The target was a copper chaperone from an Armatimonadota bacterium.

Target sequence: MAVVVFDVPGVRYWSDRDRVERALLDLGAQPEVDVLAPEHRVIVRYDPRRVTAAELAARLVGAGYPPASMAVEGEAVR

Starting antibody Fv, with VH and VL each numbered sequentially: VH: EVQLQESGPSLVKPSQTLSLTCSVTGDSARRMKWSWIRKFPGNKLEYMGYIDPSGDATYHPSLKSRISITRDTSKNQHYLQLSSVTTEDTATYYCANVRLDYWGEGTLVTVSA VL: DIVLTQSPATLSVTPGDSVSLSCRASQSVRDALHWYQQKSHESPRLLIKYADELESGIPSRFSGSGSGTDFTLSINSVETEDFGMYFCQQFHTFPSTFGGGTKLEIK

All structures and effects on binding came from computed models of the complex and their scores, not from measurements.

The first variant changed Y to L at position 50 of VL, where the tyrosine hydrogen-bonded to target D18 and lay against target R19 and R22. Predicted affinity fell relative to the parent, here the starting design. Leucine only grazed R22, probably because it lacked both the reach of the ring and its hydroxyl.

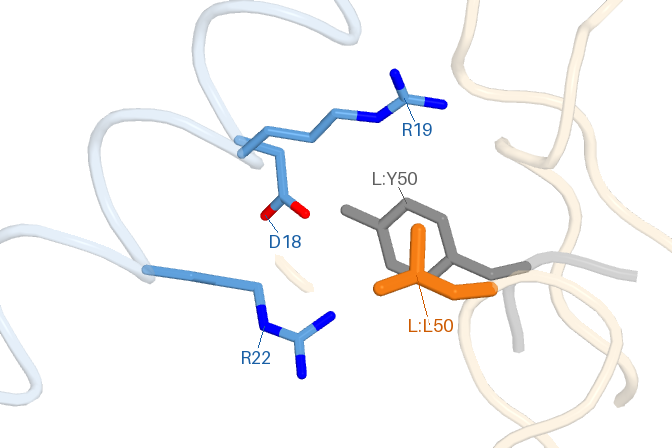
Y to L at VL position 50 is shown with target D18, R19 and R22, the old side chain in gray, the new one in orange and the target residues in blue. Dashes in these pictures mark polar contacts in a single prediction; the text follows the consensus of the predictions, so the two can differ.

Next came T to Q at position 93 of VL, a residue in marginal contact with target Y13 and W14. The modelled interface deteriorated. Glutamine brushed W14 alone, a difference too small to explain the result.

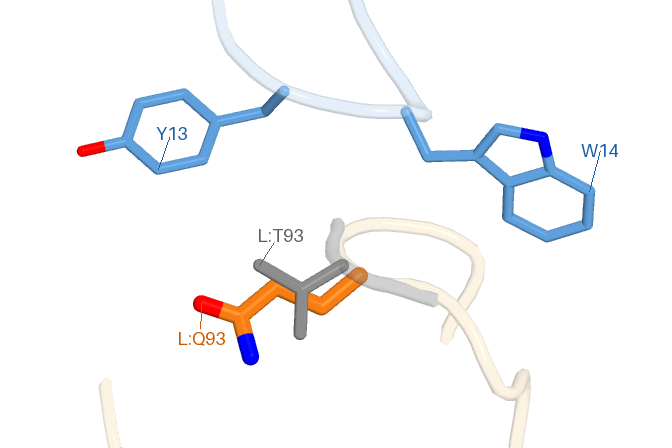
T to Q at VL position 93 is shown with target Y13 and W14.

Y to E at position 50 of VH was paired with F to I at position 91 of VL. Both rings rested on target W14, and F91 also touched target S15 and shared a backbone hydrogen bond with it. This was a poorer predicted binder. Glutamate stayed on W14 and formed a salt bridge with target R17, but isoleucine held only S15. VH V98 also left W14, and target R22 lost its contacts with VL Y50 and E53. These losses apparently outweighed the new bridge, though neither change could be blamed alone.

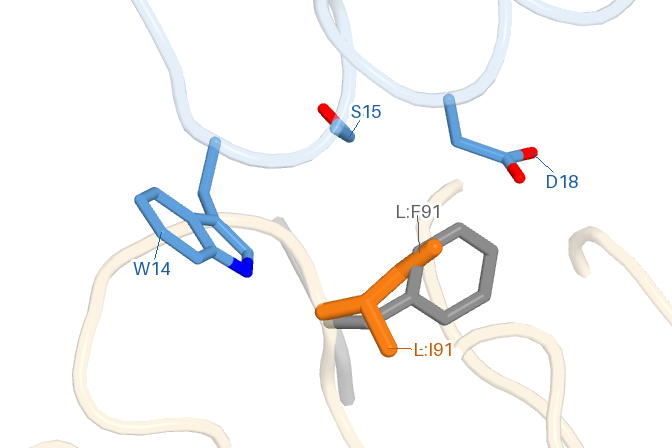
F to I at VL position 91 is shown with target W14, S15 and D18.

Another ring lying against target W14 was replaced by the change of F to K at position 94 of VL. The modelled interaction got weaker. Lysine still reached W14, but a flexible, charged chain was probably a poor substitute for a flat, nonpolar face beside tryptophan.

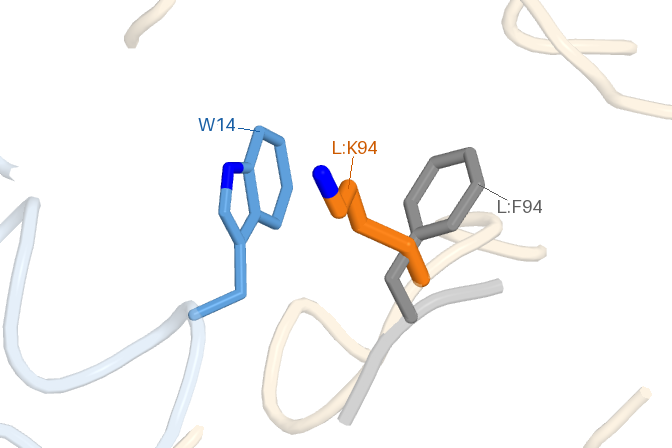
F to K at VL position 94 is shown with target W14.

A change of F to V at position 91 of VL shortened the residue that met target W14 and S15. Predicted affinity stayed about level, and the parent was retained. Valine preserved the W14 contact and the backbone bond to S15, although VL H92 lost its side-chain bond to that serine. A ring therefore seemed dispensable here.

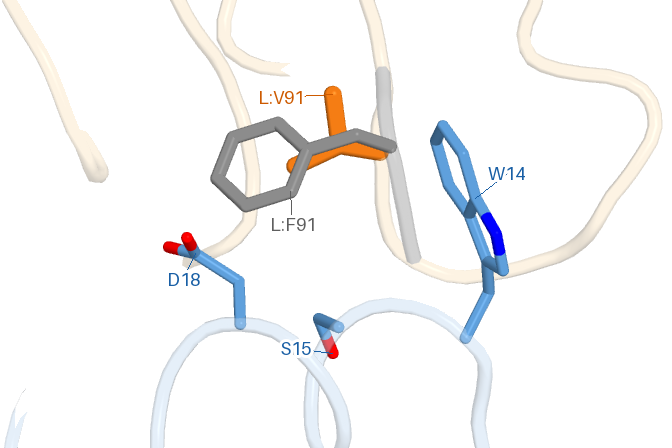
F to V at VL position 91 is shown with target W14, S15 and D18.

Two VL changes followed together, D to G at position 31 and F to T at position 91. The aspartate had formed a salt bridge with target R19, while the phenylalanine lay on target W14 and S15. The variant was inferior by the score. It could not be placed reliably on the target, so loss of the bridge and of nonpolar packing remained only possible causes.

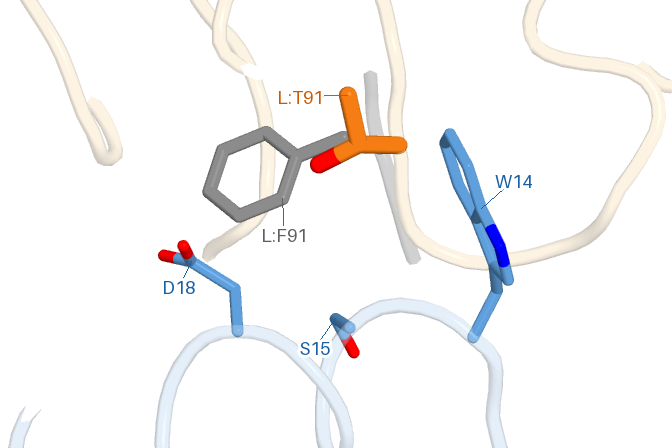
F to T at VL position 91 is shown with target W14, S15 and D18.

Changing Y to F at position 50 of VL removed just the hydroxyl that bonded to target D18. The modelled interface deteriorated. The ring stayed on target R19 but left R22, while the VH R99 bridge to D18 and the VL H92 side-chain bond to target S15 also disappeared. The hydroxyl may have helped hold its neighbours in register.

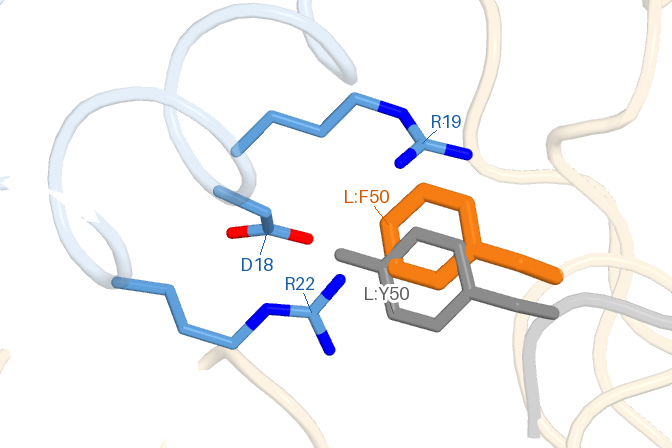
Y to F at VL position 50 is shown with target D18, R19 and R22.

With D to W at position 31 of VL, the salt-bridge partner of target R19 became a large aromatic residue. Predicted affinity fell. Tryptophan settled against target S15 and R19, VL Y50 and F91 pressed on target D18, and Y50 lost R19. The added packing apparently could not replace the charge pair.

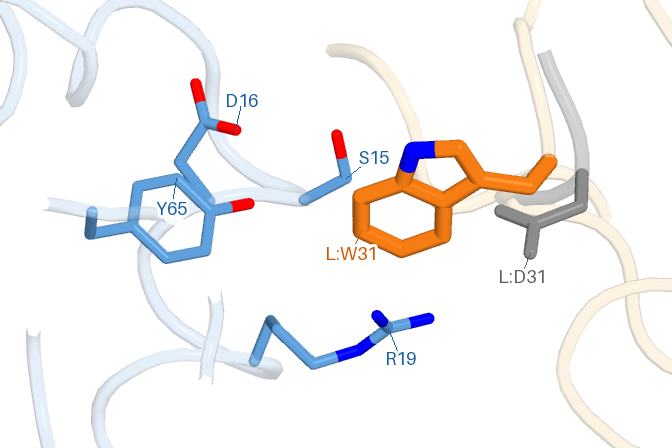
D to W at VL position 31 is shown with target S15, D16, R19 and Y65.

In VH, R to I at position 99 replaced an arginine that bridged to target D18 while lying against the similarly charged target R22. The result was a weaker modelled interaction. Isoleucine scarcely reached D18, and packing was lost between VL Y50 and R22 and between VL F91 and target S15. Losing the bridge likely cost more than relieving the repulsion gained.

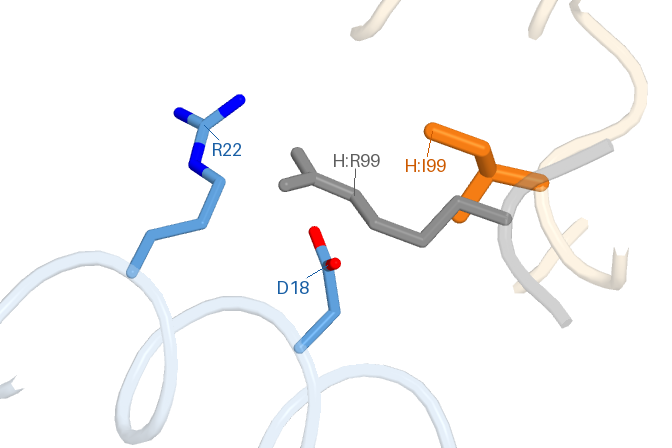
R to I at VH position 99 is shown with target D18 and R22.

The change of A to T at position 57 of VH involved a residue with no persistent target contact. The score hardly moved, and the parent stayed. Threonine made no lasting contact either, consistent with a position outside the interface.

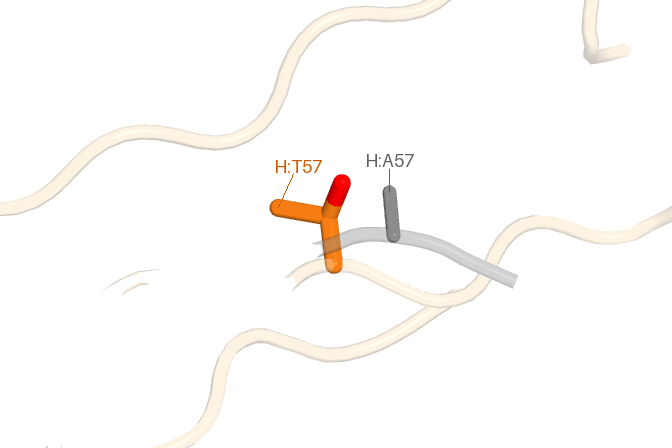
A to T at VH position 57 is shown, with no target residue near enough to draw.

V to I at position 98 of VH was combined with H to L at position 92 of VL. The valine touched target W14. The histidine lay on target Y13, made backbone hydrogen bonds with target W14 and S15, and bonded to S15 through its side chain too. Predicted affinity rose, and this variant became the parent. Isoleucine reached target R17 as well as W14, while leucine kept the Y13 contact and both backbone bonds. Fuller nonpolar packing was a plausible reason, but the two contributions could not be separated.

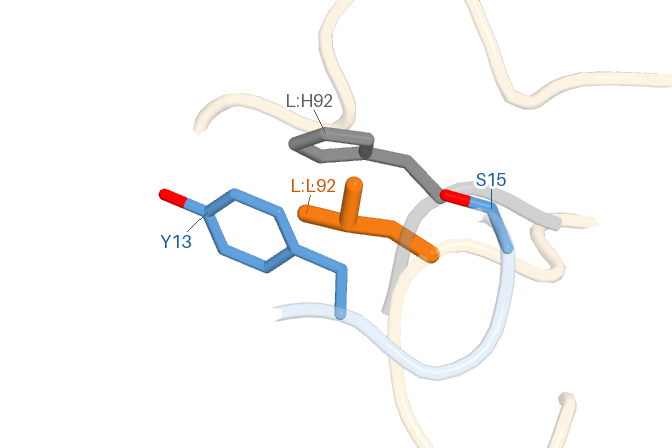
H to L at VL position 92 is shown with target Y13 and S15.

The new parent received R to Q at position 30 of VH and A to R at position 32 of VL. The arginine had no stable target contact, and the alanine just grazed target S15. The variant was far inferior by the score, and no dependable binding arrangement emerged. A bulky positive residue at VL 32 might have crowded S15 or repelled target R19, though the VH change could also have contributed.

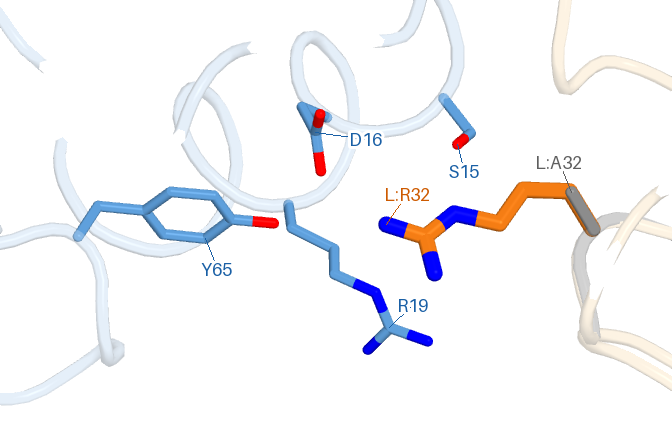
A to R at VL position 32 is overlaid on the parent's pose, with target S15, D16, R19 and Y65.

R to D at position 99 of VH reversed the charge of the residue that bridged to target D18 near target R22. The modelled interaction was about as strong as before, and the change was not kept. Aspartate bridged to target R17, and VH D101 gained a bridge to R22, but the new acid sat near target D18 and E21. This mixed patch seemed to offer either charge a partner, which the earlier isoleucine could not exploit.

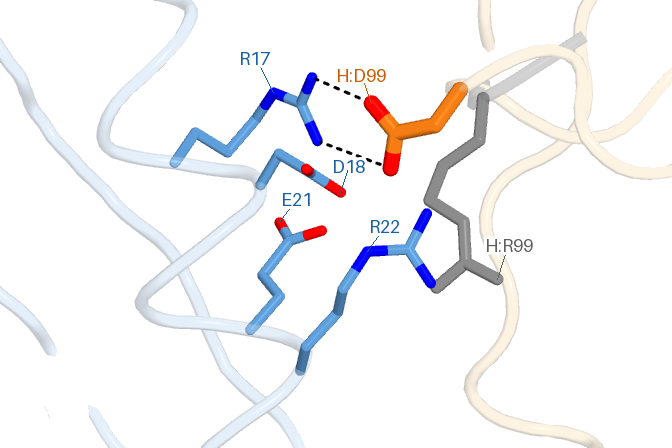
R to D at VH position 99 is shown with target R17, D18, E21 and R22.

Another pair joined K to E at position 33 of VH with R to K at position 30 of VL. In the parent, VH K33 bridged to target E21 and hydrogen-bonded to the backbone of target V33, while VL R30 rested on target Y13. Predicted affinity fell sharply. No trustworthy pose was available to inspect, but placing an acid near target E21 and D34 was the likelier cause on chemical grounds, although neither change was tested alone.

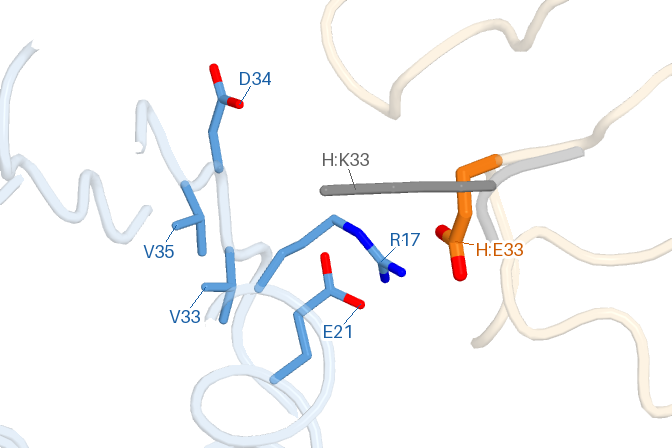
K to E at VH position 33 is overlaid on the parent's pose, with target R17, E21, V33, D34 and V35.

Y to Q at position 50 of VL put an amide where tyrosine bonded to target D18 and leaned on target R19. This made a poorer predicted binder. Glutamine kept R19 but missed the D18 bond; meanwhile VL F91 gained contact with D18, and VL R30 came near the like-charged R19. All three replacements for this tyrosine had lost the same hydrogen bond, suggesting that it mattered.

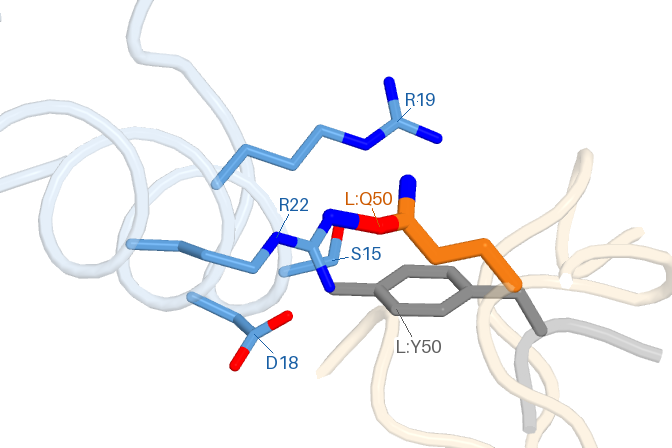
Y to Q at VL position 50 is shown with target S15, D18, R19 and R22.

P to Y at position 53 of VH replaced a proline that made no consistent contact with the target. The modelled interface improved greatly, and the change was carried forward. Tyrosine lay along target E32, V33 and D34, with a backbone hydrogen bond to D34. That aspartate also gained a salt bridge with VH K33, packing with VH D52 and a backbone hydrogen bond with VH S54. The ring added contact surface, and removing proline freed a backbone NH, which together probably let the loop settle against the target strand.

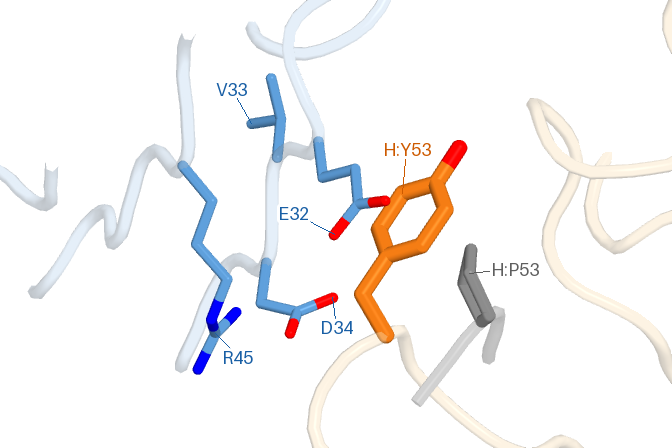
P to Y at VH position 53 is shown with target E32, V33, D34 and R45.

On this parent, F to H at position 94 of VL exchanged the ring against target W14 for a smaller, more polar one. The modelled interaction became much weaker. Histidine still touched W14, but that tryptophan lost its hydrogen bond with VH Y50 and its packing with VH I98, and VL L92 lost its backbone bond to target S15. Taken with the lysine variant, this suggested that phenylalanine seated W14 among its other partners in a way that mere contact did not.

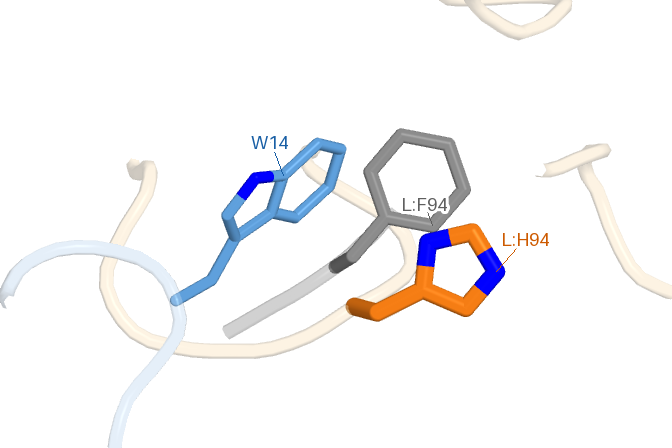
F to H at VL position 94 is shown with target W14.

The best design overall carried P to Y at position 53 and V to I at position 98 of VH, plus H to L at position 92 of VL. It was a far better predicted binder than the start, with a confidently modelled interface.

Final sequence: VH: EVQLQESGPSLVKPSQTLSLTCSVTGDSARRMKWSWIRKFPGNKLEYMGYIDYSGDATYHPSLKSRISITRDTSKNQHYLQLSSVTTEDTATYYCANIRLDYWGEGTLVTVSA VL: DIVLTQSPATLSVTPGDSVSLSCRASQSVRDALHWYQQKSHESPRLLIKYADELESGIPSRFSGSGSGTDFTLSINSVETEDFGMYFCQQFLTFPSTFGGGTKLEIK

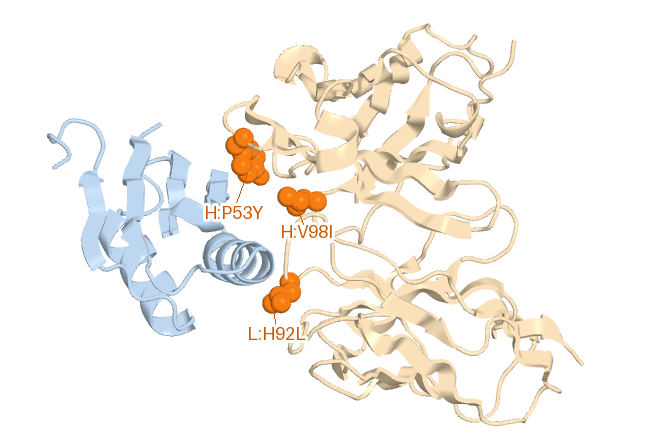
The whole final complex is shown with the target in pale blue, the binder in pale orange and the side chains that differ from the start as orange spheres.

The predictions favored a binder that enclosed target W14 in aromatic and nonpolar side chains: VH Y47, Y50 and I98, and VL F91 and F94. VL 94 did best as phenylalanine, whereas VL 91 tolerated valine and VL 92 accepted leucine, with their backbone bonds to the target intact. Along the target helix, the models preferred specific polar partners: an acid at VL 31 for R19, tyrosine at VL 50 for D18, and a charged residue at VH 99. On the target strand from E32 to D34, they favored tyrosine at VH 53, supported by VH K33 bridging to target E21 and D34.

They argued against lysine or histidine at VL 94, removing the VL Y50 hydroxyl, and trading salt bridges for hydrophobic bulk. An acid at VH 33 and arginine at VL 32 also looked best avoided, though that evidence came only from paired changes.